The target was a type II toxin-antitoxin system toxin of the RelE/ParE family.

Target sequence: MVYIINRMFEIEMEPEVVTWLDTLTFAQYQRVMRNVDDYLVDRGDMLDGDHTKALRDGVRELRFHLEDTAWRITYWLPTGPGRLIVLLTVFQKVRNDAQPRDVERAANARRVCETSHTGPADHVYERSE

Starting minibinder: MSKSEVKRLLPQLLIKKLGGKSAEEVVDGGFWAQLYLAVMKFGDDIDKIVKRLKERHPELFRRFLEKLGMSEEEFRRKLREVPEEVRSR

Co-folded model of the target and the binder:
């Protein structure tokens, strides 16, 4: 059996990601969602060094640009019967930014998400509102 | 045509039906992201898409309809029209 043939993942979002998406133009939103679709929905559990990377504590990041600005959306894949990815935090990547704080924030967000959503996704989504 | 390929066009076609730039100016990316994800999950099941938006994002959905002067029934109708247009291509 090939574990990577069908990767149609369901996406859920924490409130931070939703709030950030509300700040984007439609063109920027389309670029973000194209990356989510191509690298998470279709390929969520594939290890891709160019567009996704493991961070710490089961947290991963999606990498993309909006115009000349580099962005990261952090996420994790809850264990369970479905194919689910939960988007946790979003941050801008700058050359001298404090990246350890962004990674710690994402790890904390996953811990809260996991603790609050040990069952089906219905608990995860309600906290995202 | 794959389900995901068809549905990637939905937000763009819906924007067209809502008056192009005018709809883009009044609706932020957060709503479009939630609509896109609901379409990816439920396909052309308009009832499930609208139910998801109302259950998970009632404030966002209400503000969307209010800003565009659109009833929920008109929104449902426009959603149904998009898959037909994709198929006719």

All structures and effects on binding described here were computed predictions, not measurements.

## Round 1

Editing tryptophan 32 to tyrosine and leucine 60 to glutamate in the starting binder, the first reference, seemed unfavorable to predicted binding. The positions lay in binder helices 2 and 4. Neither design could be placed reliably on the target, so contacts could not explain the result. Both edits were dropped.

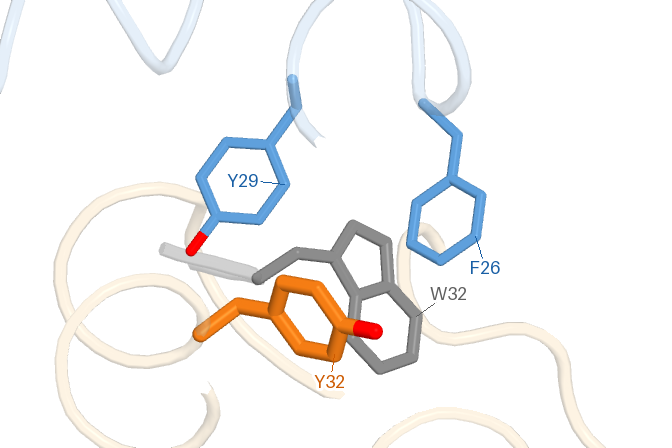
Tryptophan 32 to tyrosine, with the old side chain in gray, the new one in orange, and target Phe26 and Tyr29 in blue. Dashes in these pictures mark polar contacts in a single prediction; the text goes by what most predictions agree on, which may be fewer bonds.

## Round 2

Arginine 56 to tryptophan, in binder helix 3, amounted to a downgrade in predicted binding. A positive charge gave way to a bulky ring, but with the docking still uncertain, no contact could be blamed. Arg56 stayed.

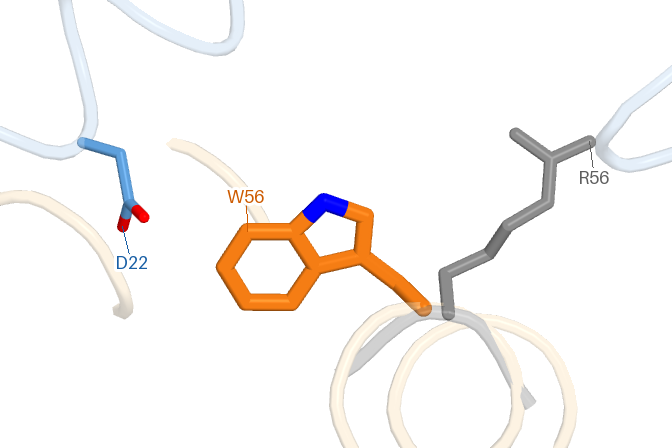
Arginine 56 to tryptophan near target Asp22, with the old binder laid onto the new pose.

## Round 3

For glutamine 34 to histidine, in binder helix 2, the computed verdict was detrimental. Again there was no trustworthy complex to interpret, and the starting design remained the reference.

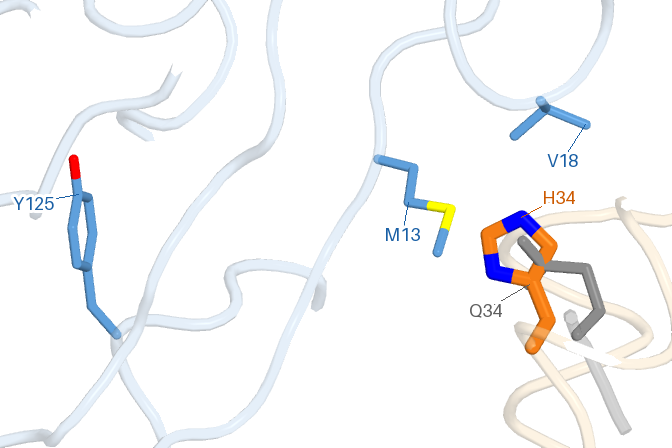
Glutamine 34 to histidine, with target Met13, Val18 and Tyr125.

## Round 4

The edits were glutamate 24 to lysine, glycine 30 to alanine and arginine 52 to tyrosine, and the predicted hold on the target was looser. They fell in a binder loop, helix 2 and helix 3, respectively. The binder's placement stayed unresolved, leaving the cause unknown, and none was kept.

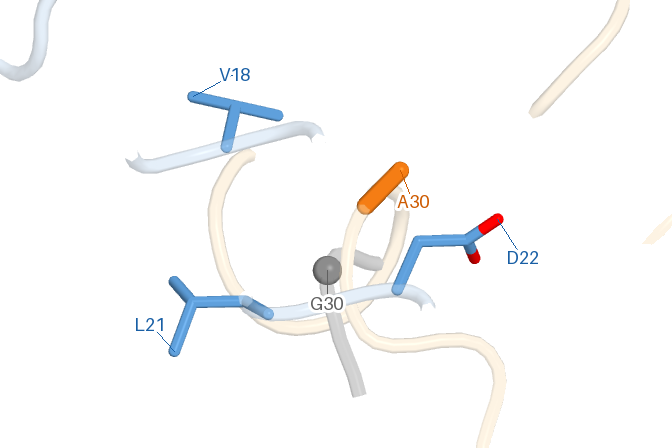
Glycine 30 to alanine, with target Val18, Leu21 and Asp22.

## Round 5

Glycine 29 to asparagine, placed in the reference, appeared highly favorable to predicted binding. For the first time, the binder took up a well-defined position. Its new Asn29, in helix 2, hydrogen-bonded to the backbone of target Leu21 and Leu24 and rested against target Leu21 and Tyr29. Its own backbone bonded to target Asp22.

Glycine has no side chain, whereas asparagine carries a short amide that can both donate and accept hydrogen bonds. That probably suited this spot, where a target helix gave way to a loop and could leave backbone groups in need of partners. The variant became the reference.

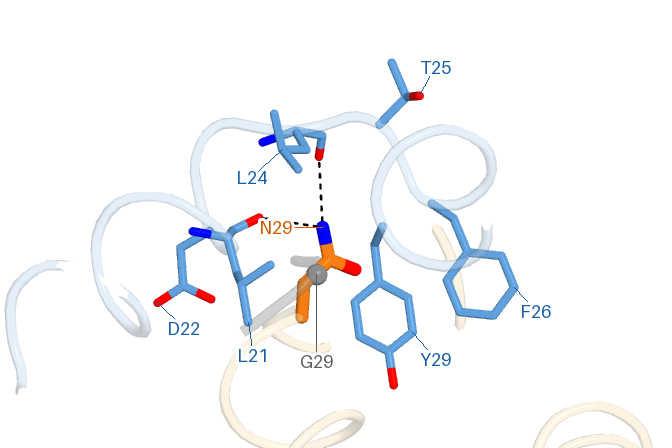
Glycine 29 to asparagine, with target Leu21, Asp22, Leu24, Thr25, Phe26 and Tyr29.

## Round 6

Isoleucine 15 to phenylalanine was best thought of as neutral for predicted binding. Either side chain reached from binder helix 1 to lie against target Phe26, suggesting that a ring offered little over a branched hydrophobic group. The pose shifted: binder Lys3 gained a salt bridge to target Asp42, and binder Lys7 and Val27 found new packing, while Glu24 and Asp28 lost theirs. These changes may have offset each other. The reference kept Ile15.

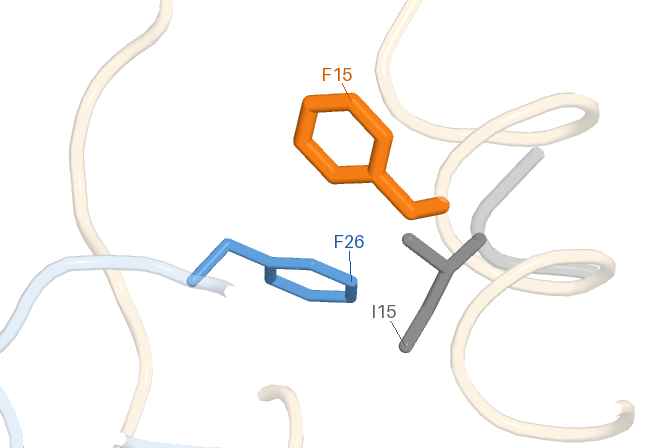
Isoleucine 15 to phenylalanine, with target Phe26.

## Round 7

Glutamate 24 to lysine with alanine 33 to phenylalanine was computed to be severely detrimental. In the reference, binder Glu24 touched target Phe26, while Ala33, in binder helix 2, nestled among target Met13, Tyr29 and Met33. The variant no longer docked convincingly. A phenyl ring may have been too large for a space that held a methyl group, although the charge reversal could also have contributed. Both edits were discarded.

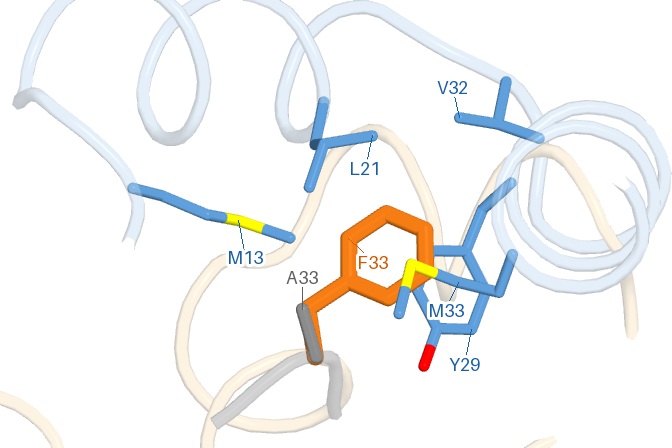
Alanine 33 to phenylalanine, with the variant laid onto the earlier pose beside target Met13, Leu21, Tyr29, Val32 and Met33.

## Round 8

With arginine 8 to aspartate, tryptophan 32 to phenylalanine and proline 83 to isoleucine, the predicted hold became much tighter. In binder helix 1, Arg8 had lacked a stable partner, but Asp8 formed a salt bridge with target Arg34 and bonded through its backbone to target Gln30. Binder Phe32 retained a backbone hydrogen bond to target Tyr29 but gave up tryptophan's packing against that residue and Phe26. Position 83, in binder helix 5, made no lasting contact in either form.

The pose also moved, bringing binder Lys3 to target Asp42 and binder Lys7 to target Arg34 and Asp37, at the cost of some packing elsewhere. Offering an acid to a target arginine was a plausible source of the gain, but no edit was tested alone. All three entered the reference.

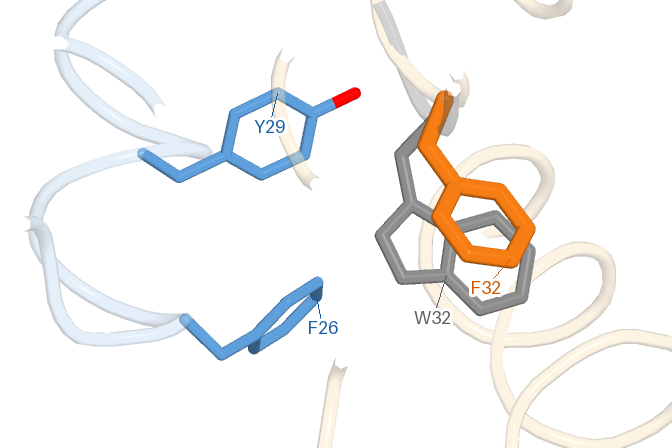
Tryptophan 32 to phenylalanine, with target Phe26 and Tyr29.

## Round 9

Isoleucine 15 to tryptophan and glutamine 34 to tyrosine together seemed favorable to modelled binding. Binder Trp15 lay against target Phe26, as isoleucine had. Binder Gln34 had only grazed target Ile11, Met13 and Val18, whereas Tyr34 packed against target Glu12 and Met13 and hydrogen-bonded to Glu12 and the Met13 backbone.

Tyrosine combines a broad ring with a polar tip, a likely match for this target strand, though tryptophan's share of the gain could not be separated. Both edits were carried forward.

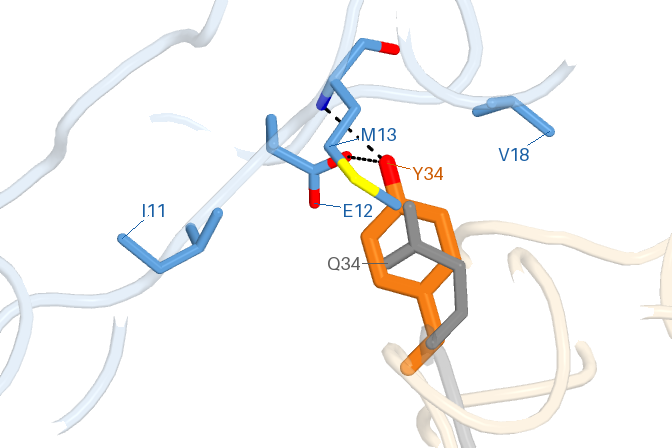
Glutamine 34 to tyrosine, with target Ile11, Glu12, Met13 and Val18.

## Round 10

Lysine 3 to threonine plus phenylalanine 32 to leucine counted as neutral for predicted binding. Thr3, in binder helix 1, lost the salt bridge to target Asp42. Binder Leu32 preserved the backbone bond to target Tyr29, which needs no particular side chain, and neighboring Ala33 gained packing on that tyrosine. The bridge was apparently either dispensable or compensated for. The reference was unchanged.

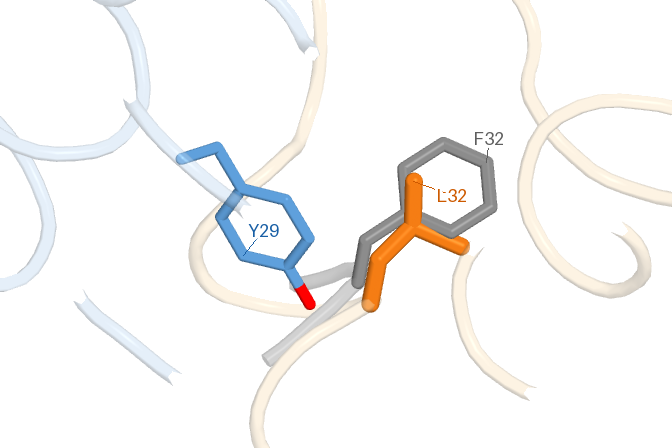
Phenylalanine 32 to leucine, with target Tyr29.

## Round 11

For valine 26 to tyrosine with glutamate 55 to isoleucine, the computed verdict was inconsequential. Val26, in a binder loop, had merely brushed target Asp22, and tyrosine found no regular partner. Position 55, in binder helix 3, had none before or after. Both sites probably mattered little to the interface, and neither edit was retained.

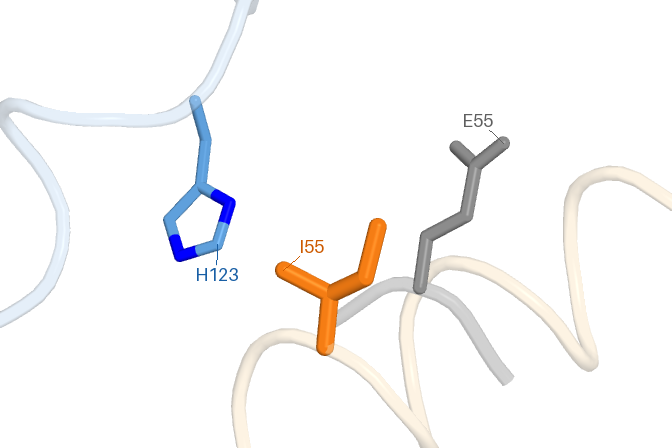
Glutamate 55 to isoleucine, with target His123.

## Round 12

The edits were tryptophan 15 to tyrosine and valine 27 to proline, and the predicted hold was neither tighter nor looser. Binder Tyr15 still leaned on target Phe26, like every residue tried there. Pro27, in a binder loop, added packing against target Asp22, while binder Lys3 came near the similarly charged target Arg7. Any gains and costs seemed to be small or to cancel, and the reference stood.

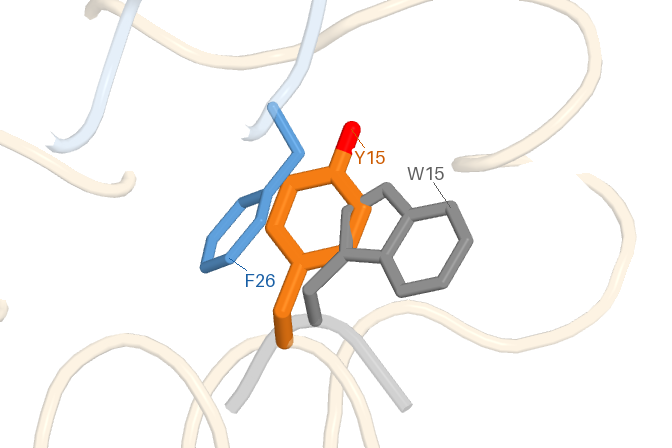
Tryptophan 15 to tyrosine, with target Phe26.

## Round 13

Lysine 7 to arginine, tyrosine 34 to lysine and glutamate 55 to glutamine together appeared unfavorable to predicted binding. Binder Lys7 had formed salt bridges with target Asp38 and Asp42, and Arg7 paired with Asp37 and Asp42 instead. Binder Lys34 made a salt bridge to target Glu12 and still touched Met13, but lacked tyrosine's hydrogen bond to the strand backbone. Binder Gln55 just reached target Val124.

An exposed charge pair, which must compete with water, may have been a poor substitute for tyrosine's fit, but the edits were not separated. None was adopted.

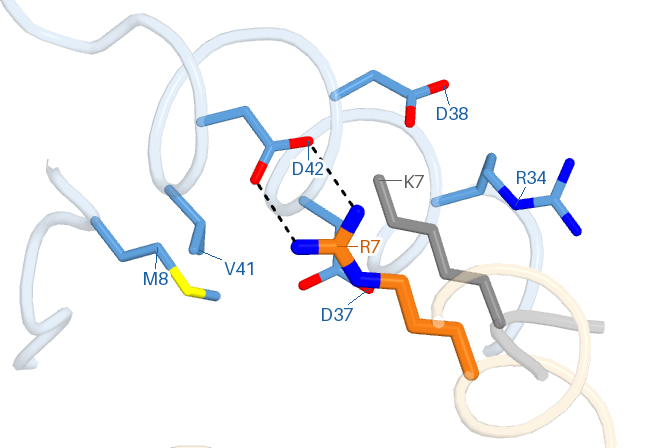
Lysine 7 to arginine, with target residues including Arg34, Asp37, Asp38 and Asp42.

## Round 14

Lysine 7 to arginine, asparagine 29 to valine and histidine 57 to isoleucine added up to a large downgrade in predicted binding. Binder Arg7 bridged to target Asp37, Asp38 and Asp42, and loop position 57 lost only a faint contact with target Glu12. Binder Val29 still packed against target Leu21 and Tyr29, but its side chain could not hydrogen-bond to the backbone of Leu21 and Leu24. Backbone bonds from binder Asp8 and Ala33 to the target also disappeared.

Given round 5, losing the amide was the likeliest cause, though it was not isolated here. The reference was retained.

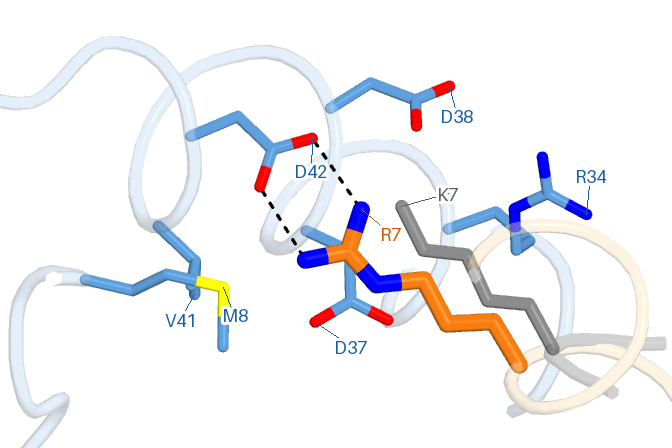
Lysine 7 to arginine, with target Met8, Arg34, Asp37, Asp38, Val41 and Asp42.

## Round 15

Lysine 7 to methionine with tyrosine 36 to lysine drew a computed verdict of strongly detrimental. The binder's uncharged Met7 forfeited the salt bridges to target Asp38 and Asp42 and scarcely reached Asp37. In binder helix 2, Lys36 replaced tyrosine's hydrogen bond and packing on target Asp37 with a salt bridge.

The binder shifted, placing its Asp8 near the like charge of target Asp37 and breaking polar links made by its Lys3, Ser4 and Tyr34. Either edit could have unsettled this network, and both were rejected.

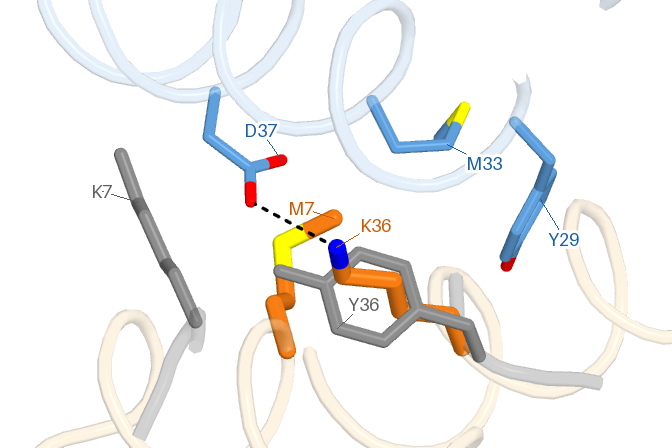
Lysine 7 to methionine and tyrosine 36 to lysine, with target Tyr29, Met33 and Asp37 and the old binder laid onto the new pose.

## Round 16

With serine 4 to glutamate and tyrosine 34 to isoleucine, the predicted hold was looser. In binder helix 1, Glu4 exchanged serine's hydrogen bond to target Arg34 for a salt bridge, but also approached the negative target Asp38. Binder Ile34 lost tyrosine's contacts with target Glu12 and Met13 and only skimmed Val18. The pose shifted, with new packing by binder Val27 and Arg56. Repulsion, the lost strand contacts or both may have outweighed those gains, and neither edit was kept.

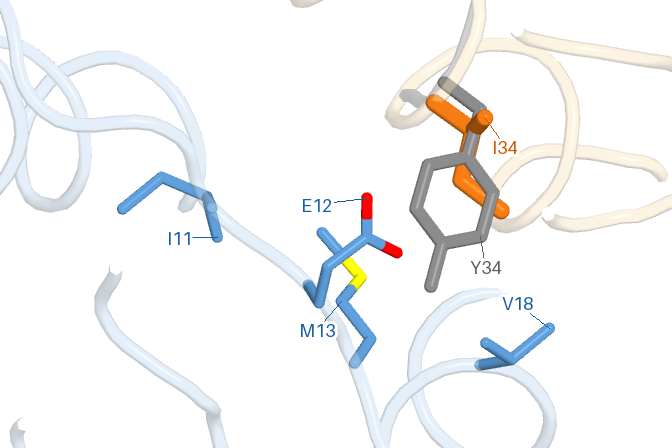
Tyrosine 34 to isoleucine, with target Ile11, Glu12, Met13 and Val18.

## What the predictions favored

The best design was the reference from round 9, predicted to bind far better than the start. It carried Asp8, Trp15, Asn29, Phe32, Tyr34 and Ile83.

Final sequence: MSKSEVKDLLPQLLWKKLGGKSAEEVVDNGFFAYLYLAVMKFGDDIDKIVKRLKERHPELFRRFLEKLGMSEEEFRRKLREVIEEVRSR

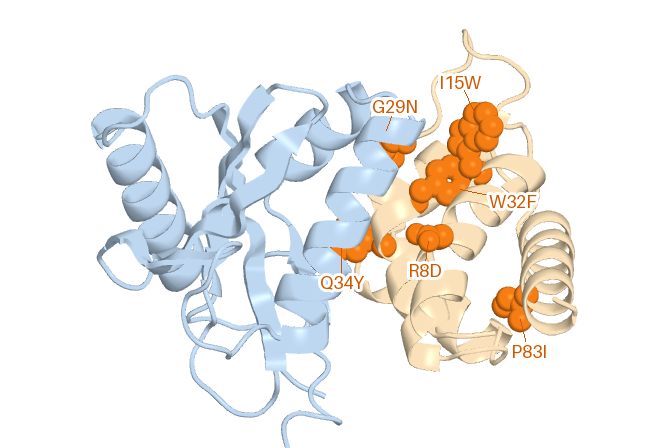
The whole final complex, with the target in pale blue, the binder in pale orange and the side chains that differ from the start as orange spheres.

The predictions most clearly favored asparagine at binder position 29, bonding to the backbone of target Leu21 and Leu24. Other preferences came from combined edits and were less certain. Along binder helix 2, they pointed to a small residue at 33, tyrosine at 34 against target Glu12 and Met13, and tyrosine at 36 against target Asp37. Along binder helix 1, they pointed to matched charges: positive at 7 for target Asp38 and Asp42, and negative at 8 for target Arg34. Binder Lys41, Arg52 and Arg56 also formed salt bridges with target Glu10, though they were never varied in a well-defined complex.

Binder position 15 accepted several large hydrophobic or aromatic side chains against target Phe26, and position 32 did not appear to need a ring. The modelled results argued against bulk at binder position 33, purely hydrophobic replacements at 7, 29 or 34, lysine in place of either interface tyrosine, and acids placed close to the target's Asp37 and Asp38.